# Substitutions in a minibinder against a Leucobacter IrrE-like protein

How does a small helical protein cover a surface where hydrophobic side chains lie among histidines and charges of both signs? Burying the greasy parts is usually favorable, but any polar group that loses its water needs a new partner. That is the problem posed by this patch of strands and loops on an IrrE N-terminal-like domain-containing protein from Leucobacter.

Target sequence: MQPLTYDPAYDPVEHLDRMKTRLVVHSIDLPAIWVPERNMVIRDRGLRSDLIRPVLGHECVHVENSDPGGHHPRHEARANLHSAFRMADPGEWAKLTAIYCDYDRICLELGITRAQFLALHEHQRRSAASRRRLERYGDTIYLEPRMGAGQWAARMSA

Starting binder, 78 residues: SSKIAAQIEKLKAAFDKAYELFKKGEQTKELFIELFEYFQPVLAKAEGEDKEKAQKMIADTVKVLKYIRSPADDALRN

Structure prediction before any mutation:
């Protein structure tokens, strides 16, 4: 199993090219979709430039795992988590989550989607909670996440 | 042109037939992939309202494709 590690040089378009997977750009109502029968990823032509990298990074996880297509929850969860590990700088994550309460702002600064953020945040919450239970101490110190409206509004505004 | 508009209506009728099969639970993924491919040359030639119609049909086709499970995936669920 590949380790879940950050890759600062990750380029999902180059990754698709290495996997010999076609990237097709079209006006669609989704950010992107993996079509395994044609070895093809379709990306929305209208996808904002700041979303291209993280959206394609998500699709690359489907491609590299040969996911059968369709909206299967387990495959979506893996795609979000693995792409989040690959794309989110852990040092910047630590700094930004200490400074900002708006998760949409954090996603923008890290260059990831809300789904990738939530996957990584929940993963880290579970890991931190497990360590705190083993170490045992008085008050709960786990930072509870807040959902900001800004990422959707800012990214969906004309 | 009226030729492009007629082709769009023909492909839309094929989409509607495929969608009825999809609602009945038939295996339709290849039909929708083929529809996506058939709309490409139509979109390239379409103008104005015809272009908007073709773009909408492509978007609708991709939306259905998002949720169609492969035969292998269906076998795992059974």
């Amino acid at each position: 199993m590949q380790p879940l590690t950050y890759d600062p040089a990750y380029d999902p378009v180059e990754h698709l090219d290495r996997m010999k997977t076609r990237l097709v750009v079209h006006s669609i109502d989704l950010p992107a979709i993996w079509v395994p029968e044609r070895n093809m990823v379709i990306r929305d032509r209208g996808l904002r430039s700041d979303l291209i990298r993280p959206v394609l990074g998500h699709e690359c996880v489907h491609v590299e795992n040969s996911d059968p297509g369709g909206h299967h929850p387990r495959h979506e969860a893996r795609a979000n988590l693995h792409s989040a590990f690959r794309m989110a700088d852990p040092g910047e994550w630590a700094k930004l989550t200490a400074i900002y309460c708006d998760y949409d702002r954090i996603c923008l600064e890290l260059g990831i989607t809300r789904a990738q953020f939530l996957a990584l945040h929940e993963h880290q919450r579970r890991s931190a909670a497990s360590r705190r239970r083993l170490e045992r101490y008085g008050d709960t110190i786990y930072l509870e996440p807040r959902m900001g409206a800004g990422q959707w509004a800012a990214r969906m505004s004309a | 042109s009226s030729k492009i508009a007629a082709q769009i209506e023909k492909l839309k009728a094929a989409f509607d037939k495929a969608y009825e099969l999809f609602k009945k639970g038939e295996q339709t993924k290849e039909l929708f992939i083929e529809l996506f491919e058939y709309f490409q040359p139509v979109l390239a030639k379409a103008e104005g309202e015809d272009k908007e119609k073709a773009q909408k049909m492509i978007a609708d086709t991709v939306k259905v494709l998002k949720y169609i499970r492969s035969p292998a995936d269906d076998a795992l669920r059974n």

All structures and binding effects here are computed, and none is measured. The binder meets the target mainly through helices 2 and 3. Each design is compared with the parent sequence, meaning the best so far, which changes only when a design beats it.

## Design 1: Q55S

If Q55S goes ahead, the parent sequence is predicted to remain the better binder. Binder Q55, on helix 3, only grazes target S27. The serine variant cannot be placed reliably on the target, so its contacts offer no explanation.

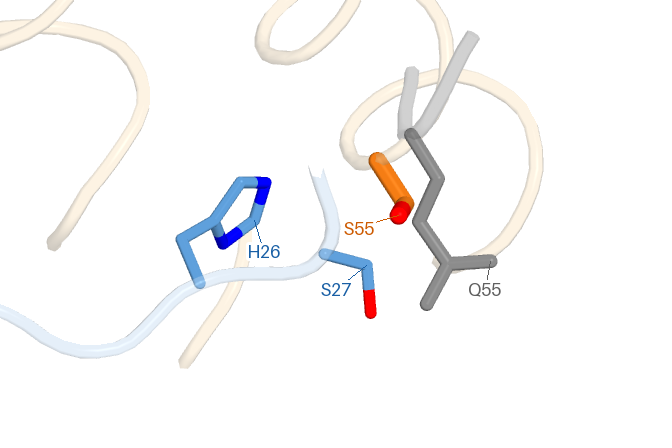
Q55S near target H26 and S27, with the old side chain gray, the new one orange and target residues blue. The close-ups each come from a single predicted structure, whose polar contacts are dashed; a bond that most other predictions lack is treated as absent in the text.

## Design 2: E52K

The E52K variant brings no predicted gain or loss. Neither side chain at this helix 3 position holds a steady contact with the target, which probably explains why reversing the charge is tolerated. Binder Y67 loses its contact with target H71 at no evident cost.

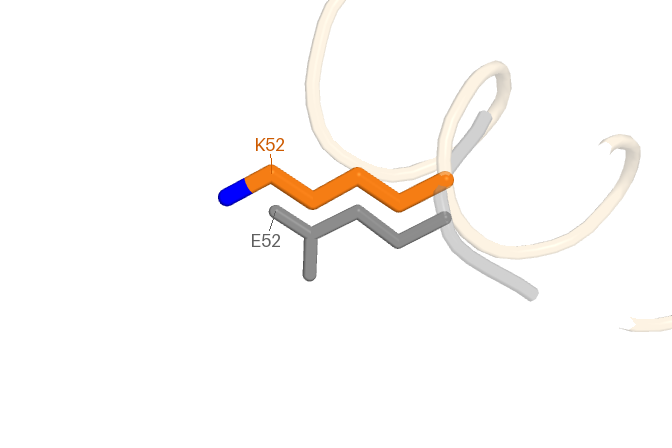
E52K, with no target residue close enough to draw.

## Design 3: K66Y

With K66Y, the binder is predicted to outperform the parent sequence by a wide margin. Binder K66, on helix 3, lies against target L30 and H71, with a backbone hydrogen bond to the latter. Tyrosine makes similar contacts and also reaches target I33. A broad aromatic ring plausibly covers these hydrophobic residues and the histidine better than a flexible, charged chain. K66Y is carried forward.

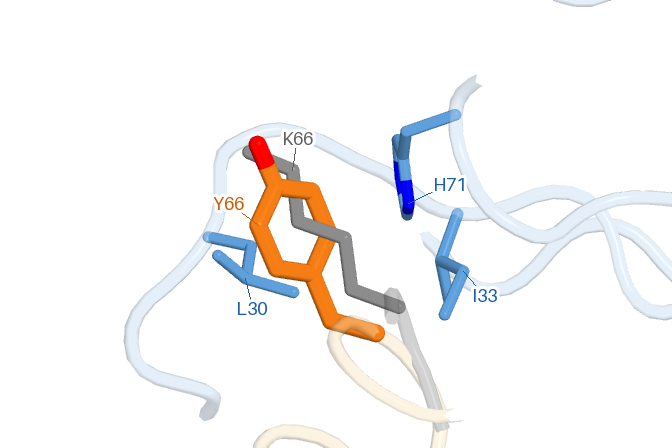
K66Y with target L30, I33 and H71.

## Design 4: L76A

If L76A is made, the result is expected to match the parent sequence. Leucine and alanine both rest against target H72 from helix 4, so the extra bulk seems to add little here.

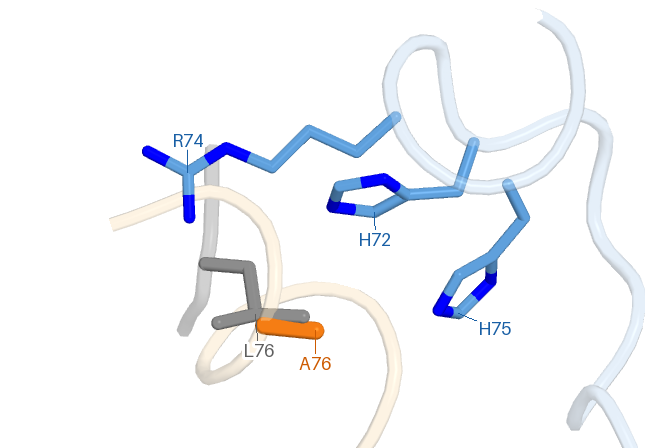
L76A with target H72, R74 and H75.

## Design 5: R77K

The R77K variant comes out about even in predicted binding. Binder R77, on helix 4, sits against target H72 and P73, whereas lysine keeps the charge but only brushes H72. That packing appears dispensable.

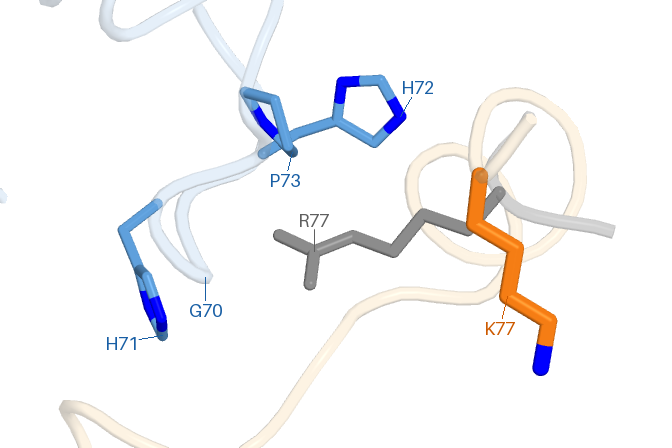
R77K beside target residues G70 to P73.

## Design 6: V62L

With V62L, modelled binding falls far below that of the parent sequence. Binder V62, on helix 3, nestles against target I28 and I33, while the leucine variant yields no trustworthy arrangement. Leucine is also hydrophobic, but longer and differently branched, so a poor fit is the likely cause.

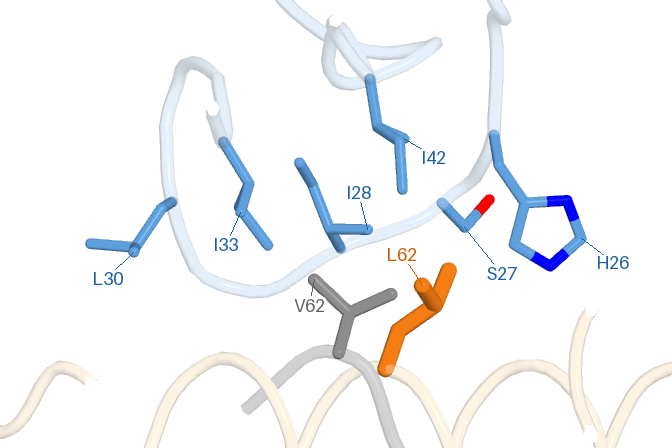
V62L among target H26, I28, L30, I33 and I42.

## Design 7: K63E

If K63E goes ahead, the parent sequence is expected to be the far better binder. Binder K63, on helix 3, forms a salt bridge with target D29 in the starting design, though it only skims that residue in the current parent. Glutamate puts a negative charge beside D29, so repulsion probably matters more than the lost contact. Contacts also shift at binder Y66, D73 and L76.

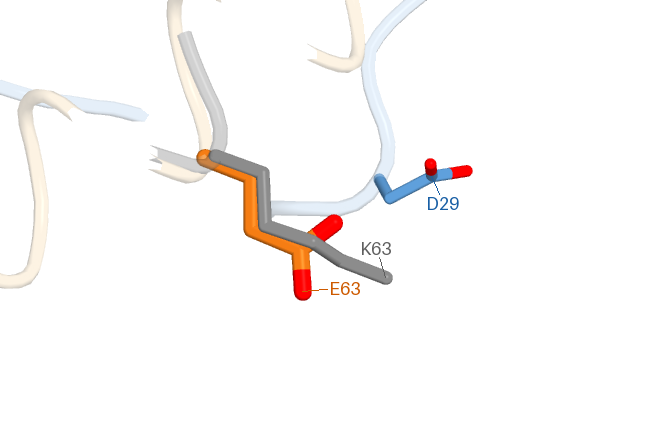
K63E beside target D29.

## Design 8: L11G and E34Q

The variant with L11G and E34Q is a keeper, predicted to bind better. Binder position 11, on helix 1, has no steady target contact before or after. Position 34, on helix 2, lightly touches target R38 either way. The contacts do not explain the gain, and neither substitution can take the credit alone. Both are carried forward.

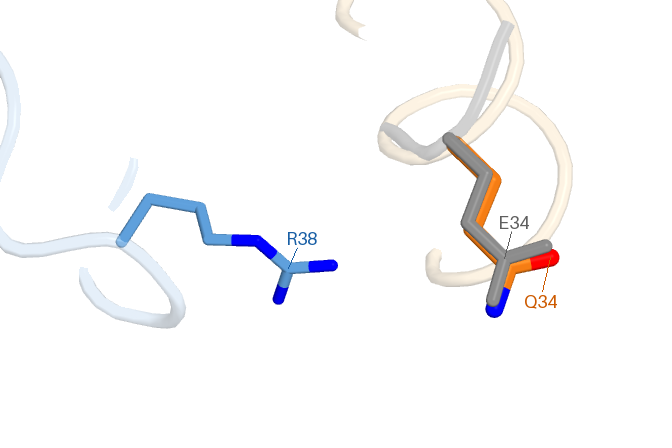
E34Q beside target R38.

## Design 9: K29T and L43K

With K29T and L43K, the binder is predicted to fall well short of the parent sequence. Both sit on helix 2. Binder K29 forms a salt bridge with target E37 and a hydrogen bond to the backbone of target P68; the short threonine makes neither. Binder L43 has only marginal contact with target H26, and lysine there brings a positive charge near target R45.

Lost attraction, new repulsion or both could be responsible. New links from binder Q55 to target S27 and from binder R69 to target E37 evidently do not compensate.

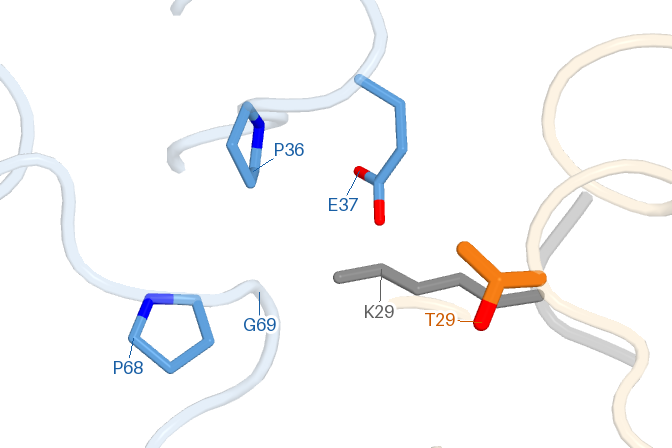
K29T with target P36, E37, P68 and G69.

## Design 10: Y66K

If Y66K is made, the parent sequence is predicted to stay far ahead. Binder Y66 here contacts target L30 and H71, with a backbone hydrogen bond to H71, and the restored lysine keeps only L30. This supports design 3 from the opposite direction. Since tyrosine does not pack against target I33 in this parent, that contact is unlikely to be its whole advantage.

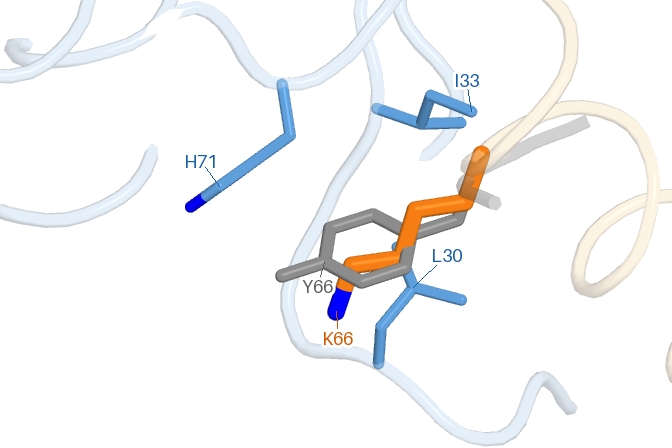
Y66K with target L30, I33 and H71.

## Design 11: D73E

The D73E variant neither gains nor loses in computed binding. Binder D73, on helix 4, leans on target H72. The longer glutamate keeps that contact and adds a hydrogen bond to the same residue's backbone, which may merely replace a bond to water.

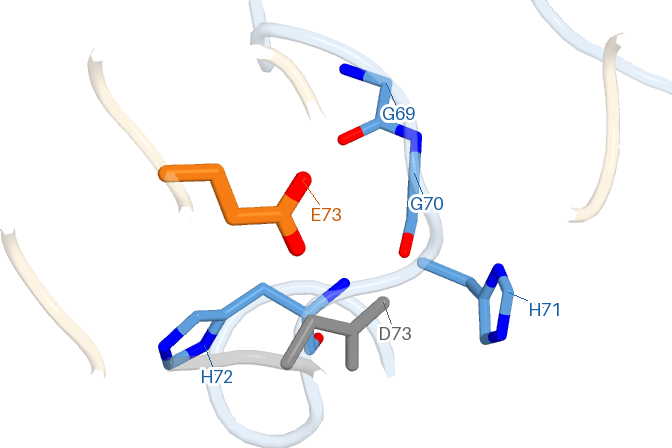
D73E with target residues G69 to H72, the old binder laid onto the new pose.

## Design 12: E37V

With E37V, the binder is predicted to underperform the parent sequence badly. Binder E37, on helix 2, lies along target R38 and forms a salt bridge with it. The valine variant has no dependable bound model, but valine cannot pair with arginine and is less suited to a helix, so either effect could contribute.

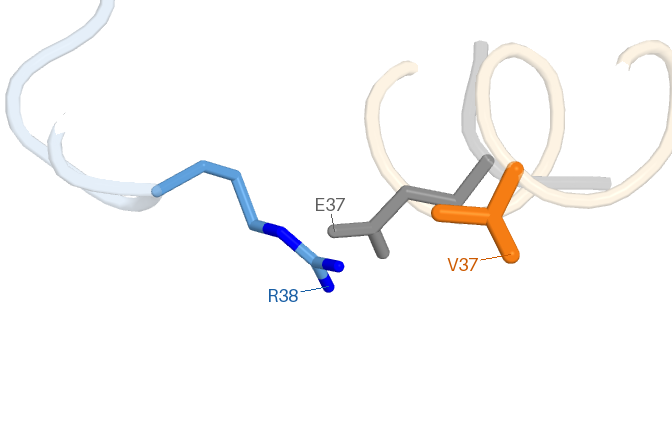
Binder E37V beside target R38.

## Design 13: Y66V and I68S

If Y66V and I68S go in together, the parent sequence is expected to remain the better binder. Valine at binder position 66 touches target L30 and I33 but gives up the packing and hydrogen bond with target H71. In the following binder loop, I68 grazes target G70, while serine has no steady contact. Losing the ring is a reasonable suspect, although this pair does not isolate it.

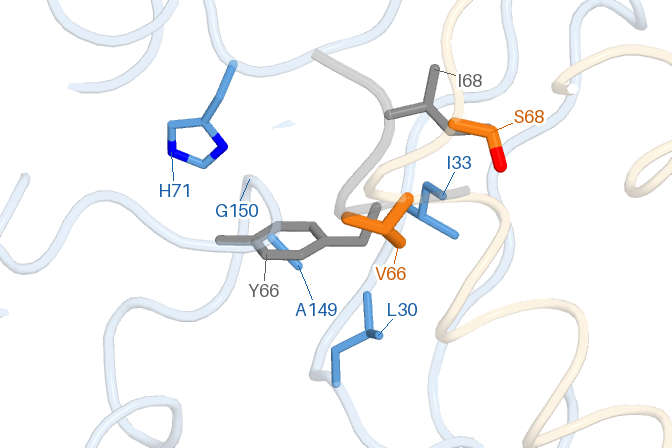
Y66V and I68S with target L30, I33, H71, A149 and G150.

## Design 14: I68A

The I68A variant is predicted to bind better and is carried forward. Alanine gives up the faint contact between this binder loop and target G70, so the benefit is probably indirect. Binder Y66 regains target I33 and binder L76 picks up target P68, while binder D73 leaves target H72. A smaller side chain may let its neighbors settle differently. Similar shifts accompany serine in design 13, where losing tyrosine may mask any benefit.

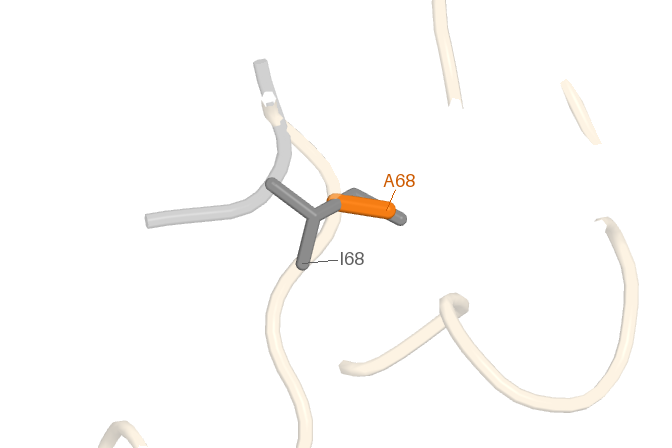
I68A, with no target residue close enough to draw.

## Design 15: Q40F

With Q40F, modelled binding is much weaker than the parent's. Binder Q40, on helix 2, hydrogen bonds to target H26. Phenylalanine lies against target V24 and H26 but cannot make that bond, which suggests that the histidine needs a polar partner here more than extra hydrophobic cover.

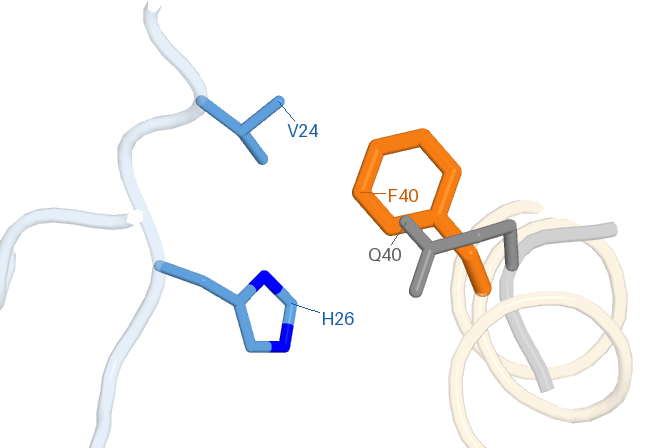
Q40F with target V24 and H26.

## Design 16: E30Q and S70E

If E30Q and S70E go ahead, the parent sequence is predicted to be much the better binder. Binder E30, on helix 2, forms a salt bridge with target R38, whereas neutral glutamine only brushes target E37 and R38. Binder S70, in a loop, just reaches target E37, and glutamate there finds no steady partner. The lost salt bridge is the most visible explanation, but the two effects cannot be separated.

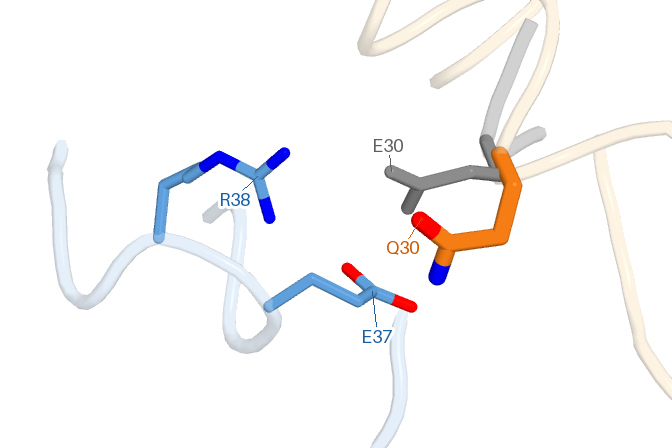
E30Q with target E37 and R38.

## The resulting sequence

Design 14 is the best overall, carrying L11G, E34Q, K66Y and I68A. It is predicted to bind far better than the start, and its interface is modelled with confidence.

Final binder: SSKIAAQIEKGKAAFDKAYELFKKGEQTKELFIQLFEYFQPVLAKAEGEDKEKAQKMIADTVKVLYYARSPADDALRN

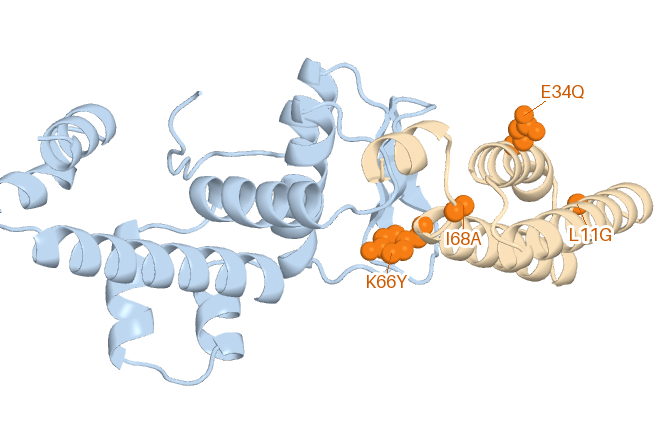
The final complex, with the target pale blue, the binder pale orange and side chains that differ from the start as orange spheres.

## What this target wants

On binder helix 2, the predictions favor hydrophobic packing flanked by polar partners. Binder I33 and F36, never varied here, cover target V35, M40 and I42 between them. Binder Q40 supplies a hydrogen bond to target H26, and binder E37 supplies an acid for target R38. The salt bridges from binder K29 and E30 also look worth keeping, though that evidence comes from paired substitutions.

On helix 3, they favor glutamine at 55 beside target S27, compact valine at 62 against target I28, and tyrosine at 66 across target L30, I33 and H71. Alanine is preferred to isoleucine at binder loop position 68, while binder positions 52, 73, 76 and 77 tolerate the substitutions tried.

The predictions argue against adding negative charge near target D29, enlarging binder V62 to leucine, removing the ring at binder position 66, or trading a paired polar side chain for a hydrophobic one.